Mutating a nanobody against a Lysinibacillus phosphopantetheinyl transferase domain

The target is a 4'-phosphopantetheinyl transferase domain-containing protein from Lysinibacillus, and the sequence here may be just one domain of it. The site of interest is made of helices and their neighbouring loops, where aromatic side chains lie alongside charged ones. The binder is a 115-residue nanobody. All structures and binding effects described here are computed, and none has been measured.

Target sequence: MTKCNQLNIYLYKTQHVNKYNSDLFKRFLLLKEAGLADVQFQYGPYGKPFVHVPDVHFNISHSGQYLAGAVSTCSFIGIDIERIKPIDFDCIDFFMSEKEISYFKEIRLKEEKLDYFYTIWTLKEAYSKMLGMGLHMKLTEISMDNQQIKPTLKDVFCHSIRVDNLYRLSLICSQEMNLNVIHITEDLIIQELKHNQFI

Starting nanobody: EVQLVESGGGLVQTGDSLRLSCAASGSTSGISSSAWFRQAPGKQRELVARVDNDGSTYYADFAKVRFTISRDTAKQTVYLQMSSLRPEDTAVYYCAVPKGIDVYWGQGTQVTVSS

Co-folded model of the target and the binder:
């Protein structure tokens, strides 16, 4: 099992995300990181899966060809991955703070605007997921400082990276964690699950 | 898919009041917020006011005193009450709602304020 101050972030690239490979991925995460082989998932009002196991926190996200996920026994976590694609920036008034909008409008290069946009979006989505608040979260009242990725709230630890230069992955933790990003394949997932279940 | 239909625009005189309405239909579940934007000729579209699901509101500086956003949940309708209208309020007013990273827009309603 991973040390309490360490967090493995798993990235599973597949041609098509579907119910079966998402279920395999969730089972793999809980088995590998928490030693749980036979879990019953429950779902919140917005479709977020959870388990009734004390001190086991997990979160998943998918976009395009990626499933991303992590499990911690020490920290609340939220994770979000998004494929970076050209969009109209009309939605910034619904999730960016006034400070973030001001900074966003000063960015001149479209590629940098797009990168900032997805960084803020994925961080705020990850934070909302860590708190389990979904659509009830007032995202415009929170500033995720650019460059430092520091929220205005204390005891929130933010991390954000590019994946394949085509995706933005963000993670929020309730305590400081040492992160490790692990790319896995379907074959590894199946192999791990077979070793722990007769199939 | 969400459909938004604005109404209540028109030609008015400086100092008049107007109430704009935005009726939402279709797949309205998952909508966390509703807003009014406006776009004057030759200008960028700008936020006027936003109302969140808990009833909290936000107003652009030019709107804070003169405009009121409100929502009738039973009718799935969002209103913008505009008072003390000025010629610079002349614009097409758009209703908007977010669904995730996407924004759904109405077709807009024209407000023209003459001196």
């Amino acid at each position: 099992m991973t040390k309490c101050n360490q967090l493995n972030i798993y990235l599973y690239k597949t041609q098509h995300v579907n119910k079966y490979n998402s279920d395999l991925f969730k089972r793999f995460l809980l088995l590998k990181e928490a030693g749980l082989a036979d879990v019953q998932f429950q779902y919140g009002p917005y479709g977020k899966p959870f388990v009734h196991v004390p001190d086991v926190h997990f979160n998943i996200s998918h976009s395009g060809q990626y499933l991303a996920g992590a499990v911690s026994t020490c920290s609340f976590i939220g994770i979000d991955i998004e494929r970076i694609k050209p969009i109209d920036f009309d939605c910034i008034d619904f999730f960016m703070s006034e400070k973030e909008i001001s900074y966003f409008k000063e960015i001149r290069l479209k590629e940098e605007k797009l990168d900032y946009f997805y960084t803020i979006w994925t961080l705020k989505e990850a934070y909302s997921k860590m708190l389990g608040m979904g659509l009830h979260m007032k995202l415009t009242e929170i500033s995720m400082d650019n460059q430092q990725i520091k929220p205005t709230l204390k005891d929130v630890f933010c991390h954000s990276i590019r994946v394949d230069n085509l995706y933005r992955l963000s993670l929020i933790c309730s305590q400081e964690m040492n992160l490790n990003v692990i790319h896995i394949t379907e074959d590894l997932i199946i192999q791990e699950l077979k070793h722990n279940q007769f199939i | 898919e969400v459909q938004l239909v604005e109404s209540g625009g028109g030609l008015v005189q400086t100092g008049d009041s107007l109430r704009l309405s935005c009726a939402a239909s279709g797949s309205t579940s998952g909508i966390s917020s509703s807003a009014w934007f406006r776009q004057a000729p030759g200008k960028q579209r700008e936020l006027v006011a936003r109302v969140d699901n808990d009833g909290s509101t936000y107003y652009a500086d030019f709107a804070k005193v003169r405009f009121t956003i409100s929502r009738d949940t039973a009718k799935q309708t969002v209103y913008l009450q505009m008072s003390s209208l000025r010629p610079e309020d002349t614009a097409v007013y758009y209703c908007a709602v977010p669904k995730g990273i996407d924004v759904y827009w109405g077709q807009g309603t024209q407000v023209t304020v003459s001196s």

Numbering runs sequentially along each chain and follows no antibody scheme. In the starting model, the nanobody's framework and its three binding loops, CDR1, CDR2 and CDR3, gather around target D90 to F94. CDR3 also reaches target F117, Y118 and W121, while CDR2 meets target K138 and T140. All mutations are in the nanobody. Each variant is made from and compared with the working design, meaning the best one so far.

S32, in CDR1, only grazes target L135. Is S32I predicted to improve or spoil binding? It seems to do neither, and the working design keeps serine. The isoleucine does pack against target L135, as one greasy side chain readily does with another, but this added contact apparently counts for little.

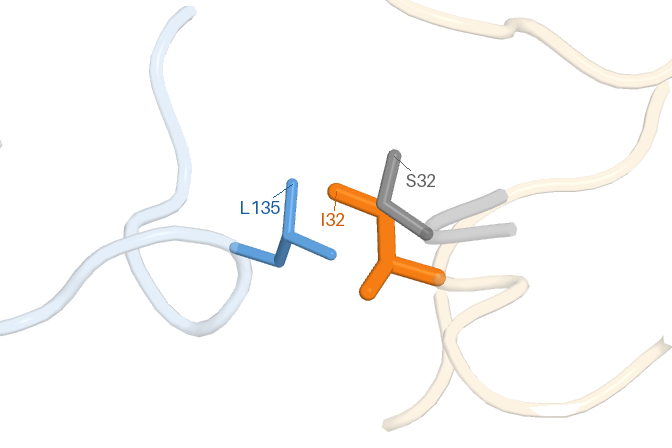
S32I beside target L135, with the old side chain in gray, the new one in orange and target residues in blue. Dashes in these pictures mark polar contacts in a single prediction; the text goes by what most predictions agree on, which may be fewer bonds.

G30, also in CDR1, makes only glancing contact with target L135. True or false: G30L would boost the predicted affinity. False; it stays about level, and the mutation is dropped. The leucine finds no lasting partner, although binder N53 gains a hydrogen bond to the backbone of target L135. A hydrophobic side chain probably has little to offer where it does not reach the target.

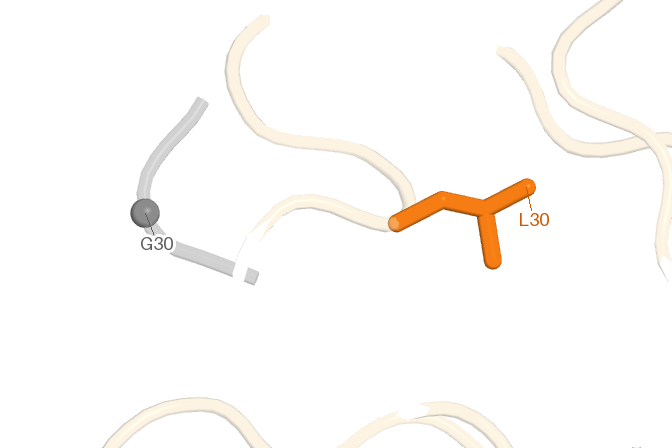
G30L, with the old binder laid onto the new pose and no target residue close enough to draw.

S33 in CDR1 brushes target F94, and D54 in CDR2 packs against target K138 and forms a salt bridge with it. Suppose someone claims that S33T/D54S would impair recognition in the model. Is that true? No; predicted recognition holds steady, and neither mutation is kept. T33 packs against target F94, but S54 loses hold of the lysine and binder R50 no longer packs against F94. Gains and losses may cancel, or each may be small; the pair cannot tell us which.

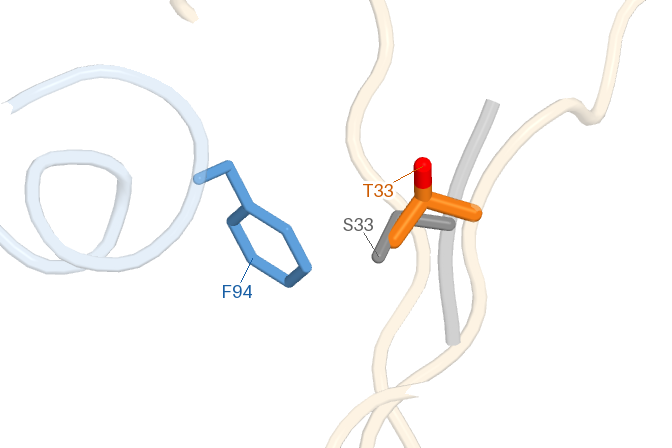
S33T, shown with target F94.

P98 in CDR3 rests against target F94, while binder S32 lies at the edge of target L135. Does S32L/P98W weaken the predicted interaction? Yes, severely, and the variant is discarded. No reliable binding arrangement emerges, so there are no new contacts to read. Since the similar isoleucine was tolerated at position 32, suspicion falls on the broad, rigid tryptophan, though neither mutation is tested alone.

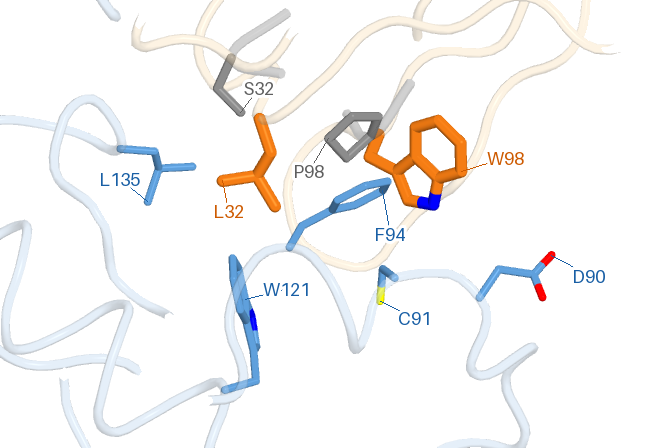
S32L/P98W, shown with target D90, C91, F94, W121 and L135.

Y58, in CDR2, packs against target E98 and hydrogen-bonds to it. True or false: Y58T would outperform the working design in predicted binding. True, and it becomes the new working design. The threonine itself has no stable contact with the target, and the other changes appear in CDR3. Binder A96 now packs against target F94, and binder P98 and V103 both reach target F95, while binder I101 leaves target I87 and V103 leaves target D90. Removing the large ring may let the nanobody settle more closely onto the phenylalanines, which could be worth more than the lost hydrogen bond.

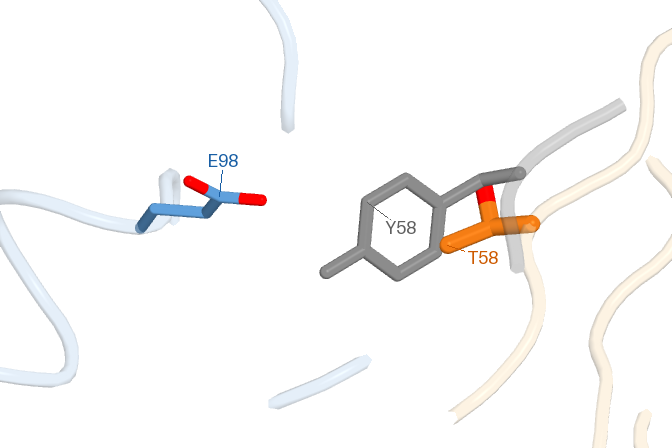
Y58T, shown with target E98.

G100 in CDR3 skims target F95 and W121, and binder S32 still only grazes target L135. Is complex formation predicted to be favoured or disfavoured by S32D/G100A? Strongly disfavoured, so the working design stands. D32 packs against target L135 and H136, and A100 lightly touches target W121 and L135. Binder S33 gains contact with target F94, and the earlier contacts with target I87 and D90 return. However, binder A96 and P98 lose target F94 and F95 respectively, and binder S56 loses a hydrogen bond to target K138. A charge beside a leucine could be costly, as could giving up glycine's backbone freedom, and the two effects cannot be separated here.

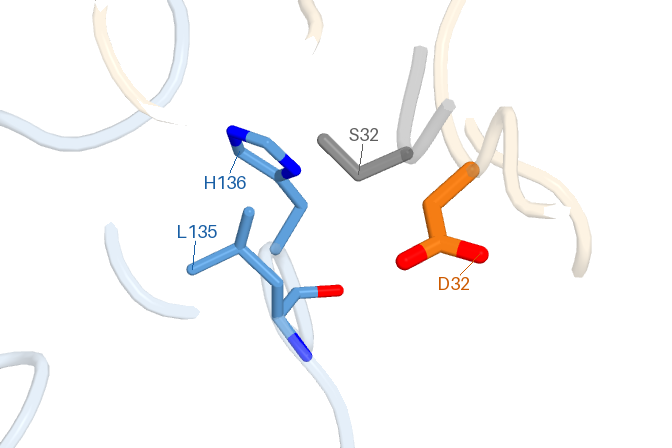
S32D, shown with target L135 and H136.

A35 in CDR1 sits against target F94, and V103 in CDR3 against target C91, F94 and F95. Would you expect A35R/V103Y to improve or spoil binding? It is predicted to spoil it badly, and both mutations are rejected. The calculation finds no convincing pose. Both original side chains are small and nonpolar and meet the same phenylalanine, so the larger replacements plausibly crowd it, though either could be responsible.

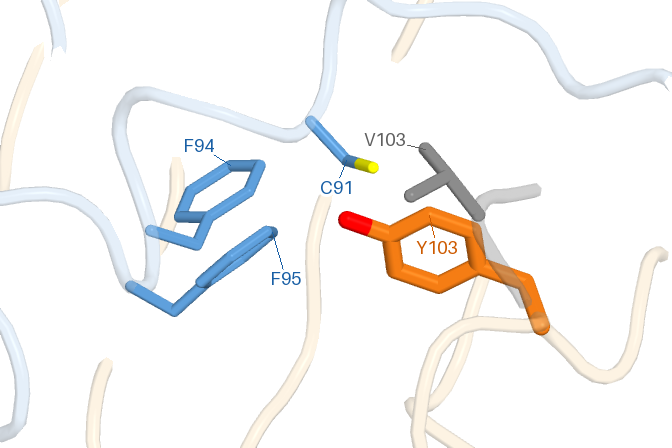
V103Y, shown with target C91, F94 and F95.

In the working design, binder P98 packs against both target F94 and F95. True or false: P98R would raise the computed affinity. False; it falls sharply, and proline stays. Again the model cannot place the nanobody with any confidence. Proline both restrains a loop and offers a compact nonpolar surface, and in this sequence arginine apparently fails to make up for its loss.

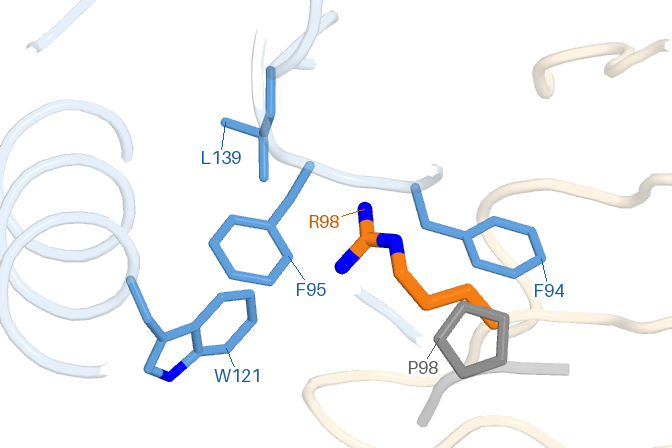
P98R, shown with target F94, F95, W121 and L139.

D52, in CDR2, is only just in contact with target K138. Is it true that D52E would impair recognition? Not according to the prediction, which is about the same, so the working design is unchanged. The glutamate keeps the negative charge and adds a little reach, but it merely brushes target T140. Trading one marginal contact for another would be expected to matter little.

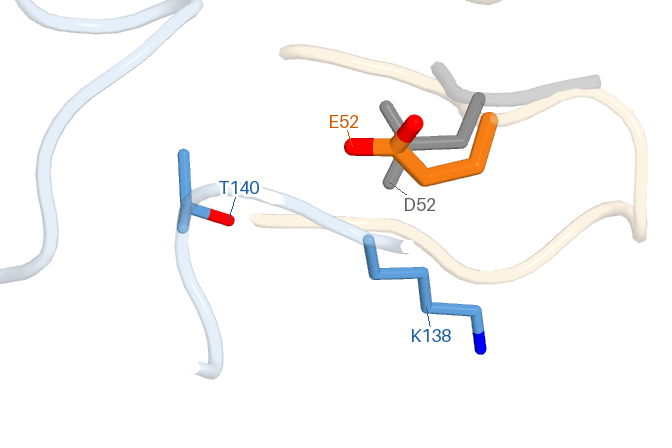
D52E, shown with target K138 and T140.

I101 in CDR3 nestles against target F117, Y118 and W121, while binder V103 covers target C91, F94 and F95. Does I101T/V103E weaken the modelled interaction? Yes, by a wide margin, and the variant is set aside. It yields no trustworthy pose. Both mutations put polar groups against largely aromatic surfaces, and burying a glutamate without a partner is especially costly. That is a likely explanation, although the blame cannot be divided between them.

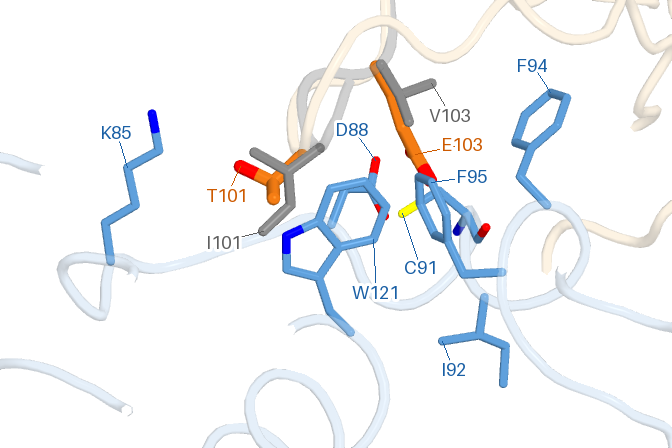
I101T/V103E laid onto the earlier design's pose, with target K85, D88, C91, I92, F94, F95 and W121.

Binder G30 still lies at the fringe of target L135. True or false: G30I would beat the working design in predicted binding. False; it underperforms, and glycine is retained. The isoleucine makes no persistent contact. Binder P98 and V103 both lose target F95, while binder I101 and V103 return to target I87 and D90. Isoleucine branches close to the backbone and may constrain the loop more than leucine, which was neutral, although leucine was tried before Y58T.

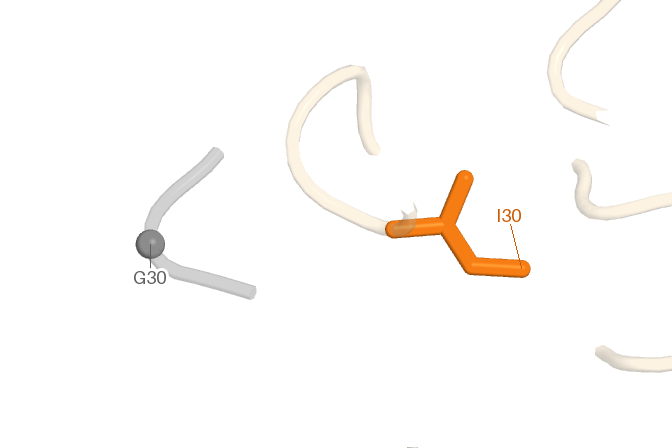
G30I, with the old binder laid onto the new pose and no target residue near enough to show.

Binder S32 grazes target L135, and binder P98 lies against target F94 and F95. In the model, is complex formation favoured or disfavoured by S32Q/P98R? Favoured, and both mutations join Y58T in the working design. Q32 packs against target L135, R98 keeps both phenylalanines and extends to target L139, and binder S33 now packs against F94. Arginine's long stem and flat, charged tip can suit aromatic neighbours. Yet P98R alone fared very badly, so its success here appears to depend on the glutamine, for reasons the contacts do not reveal. S32Q is not tested without it.

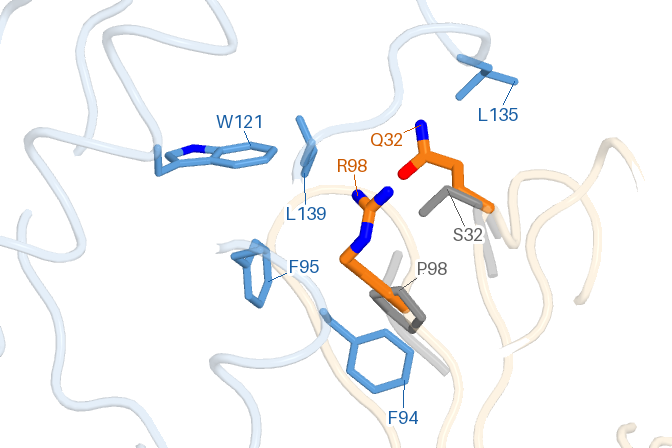
S32Q/P98R, shown with target F94, F95, W121, L135 and L139.

Binder Q32 now rests on target L135, and binder I101 on target F117, Y118 and W121. Does Q32K/I101R tend to improve or spoil predicted binding? It spoils it greatly and is not carried forward. The nanobody adopts a different pose, in which K32 has no regular partner. R101 leaves the aromatic cluster, forms a salt bridge with target E98 and makes a backbone hydrogen bond to target T140. These polar contacts probably cannot replace the lost hydrophobic packing, and losing Q32 may contribute too.

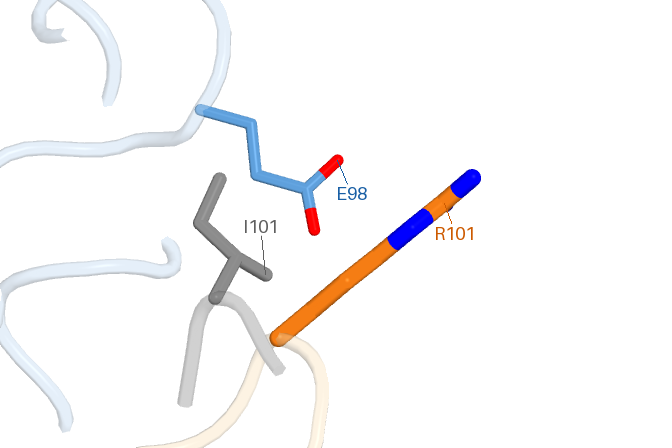
I101R with target E98, the old binder being laid onto the new pose.

Binder T58 has no lasting contact with the target, whereas binder R98 packs against target F94, F95 and L139. True or false: T58V/R98A would boost the expected affinity. False; it drops steeply, and the working design stays. No dependable pose is found. Alanine is too short to cover the surface that arginine did, making it the likelier cause, but an effect of the valine cannot be excluded.

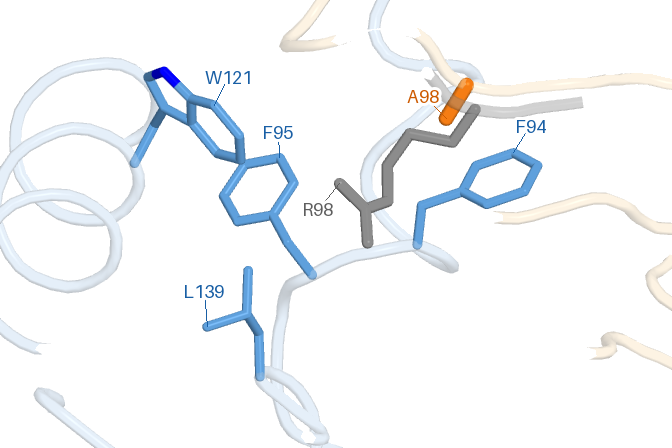
R98A, shown with target F94, F95, W121 and L139.

In CDR2, D52 just brushes target K138, and N53 has no steady partner. Consider the claim that D52E/N53F would impair recognition. Is it true? No; recognition is predicted to improve, and both mutations enter the working design. E52 packs against target K138, and F53 lies along target H136, M137 and K138. A phenyl ring suits histidine, methionine and the hydrocarbon stem of lysine. Because D52E alone was neutral in an earlier working design, F53 probably supplies most of the gain, though the two may cooperate.

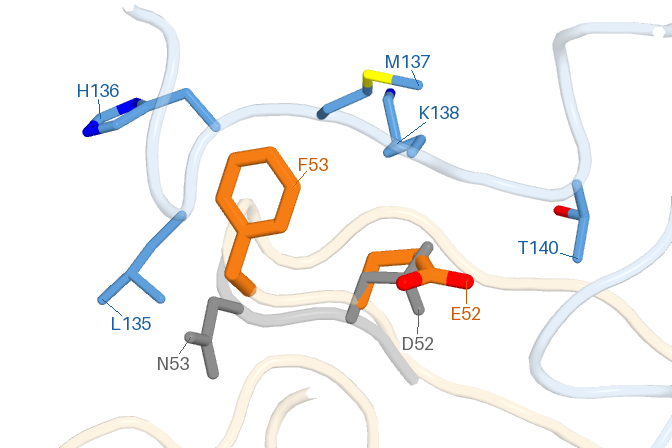
D52E/N53F, shown with target L135, H136, M137, K138 and T140.

Binder R98 lies across target F94, F95 and L139. Does R98K weaken the computed interaction? Yes, drastically, so arginine is kept. The model no longer settles on a credible pose. Lysine preserves the charge and much of the length, which suggests that positive charge is not enough and that arginine's flat guanidinium group matters in this setting.

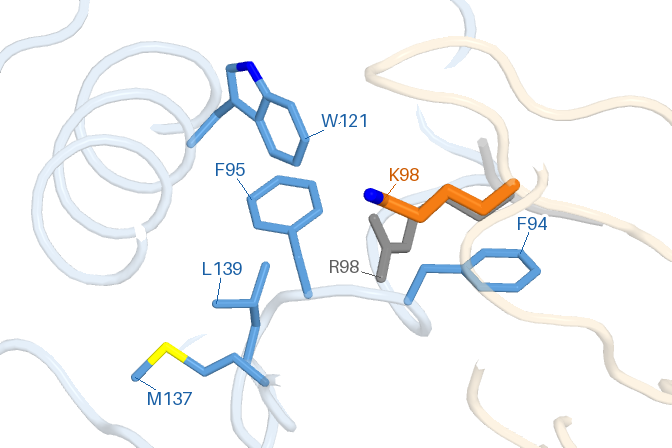
R98K, shown with target F94, F95, W121, M137 and L139.

The best design overall carries S32Q/D52E/N53F/Y58T/P98R. It is predicted to bind far better than the starting nanobody, and its interface is modelled with confidence.

Final nanobody: EVQLVESGGGLVQTGDSLRLSCAASGSTSGIQSSAWFRQAPGKQRELVARVEFDGSTTYADFAKVRFTISRDTAKQTVYLQMSSLRPEDTAVYYCAVRKGIDVYWGQGTQVTVSS

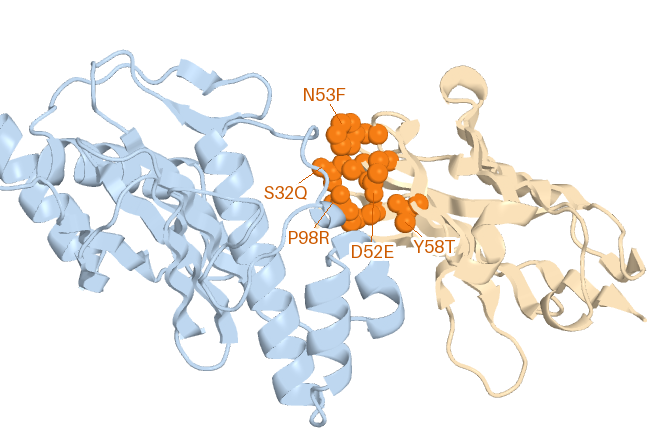
The whole final complex, with the target in pale blue, the binder in pale orange and the side chains that differ from the start as orange spheres.

The predictions favour a binder built around target F94 and F95. Small nonpolar side chains at binder 35 and 103, supported by binder S33, F37 and A96, fit this centre, and isoleucine at binder 101 suits the adjoining target F117, Y118 and W121. At binder 98 they favour arginine, but only with glutamine at 32, which meets target L135. They also favour an aromatic ring at binder 53, alongside E52, to cover target H136 to K138, and threonine over tyrosine at binder 58.

Polar contacts surround this core in the model. Binder R45 pairs with target D90, binder R50 hydrogen-bonds to target T140 and the backbone of D93, and binder D54 and S56 engage target K138, although D54 could be replaced alongside S33T with little predicted effect.

The predictions argue against added bulk at binder 35 and 103, polar or charged residues at 101 and 103, and aspartate or lysine at 32, with the caution that all of these come from paired mutations. Large hydrophobic residues at binder 30 bring no predicted benefit, and even lysine is a poor substitute for arginine at 98.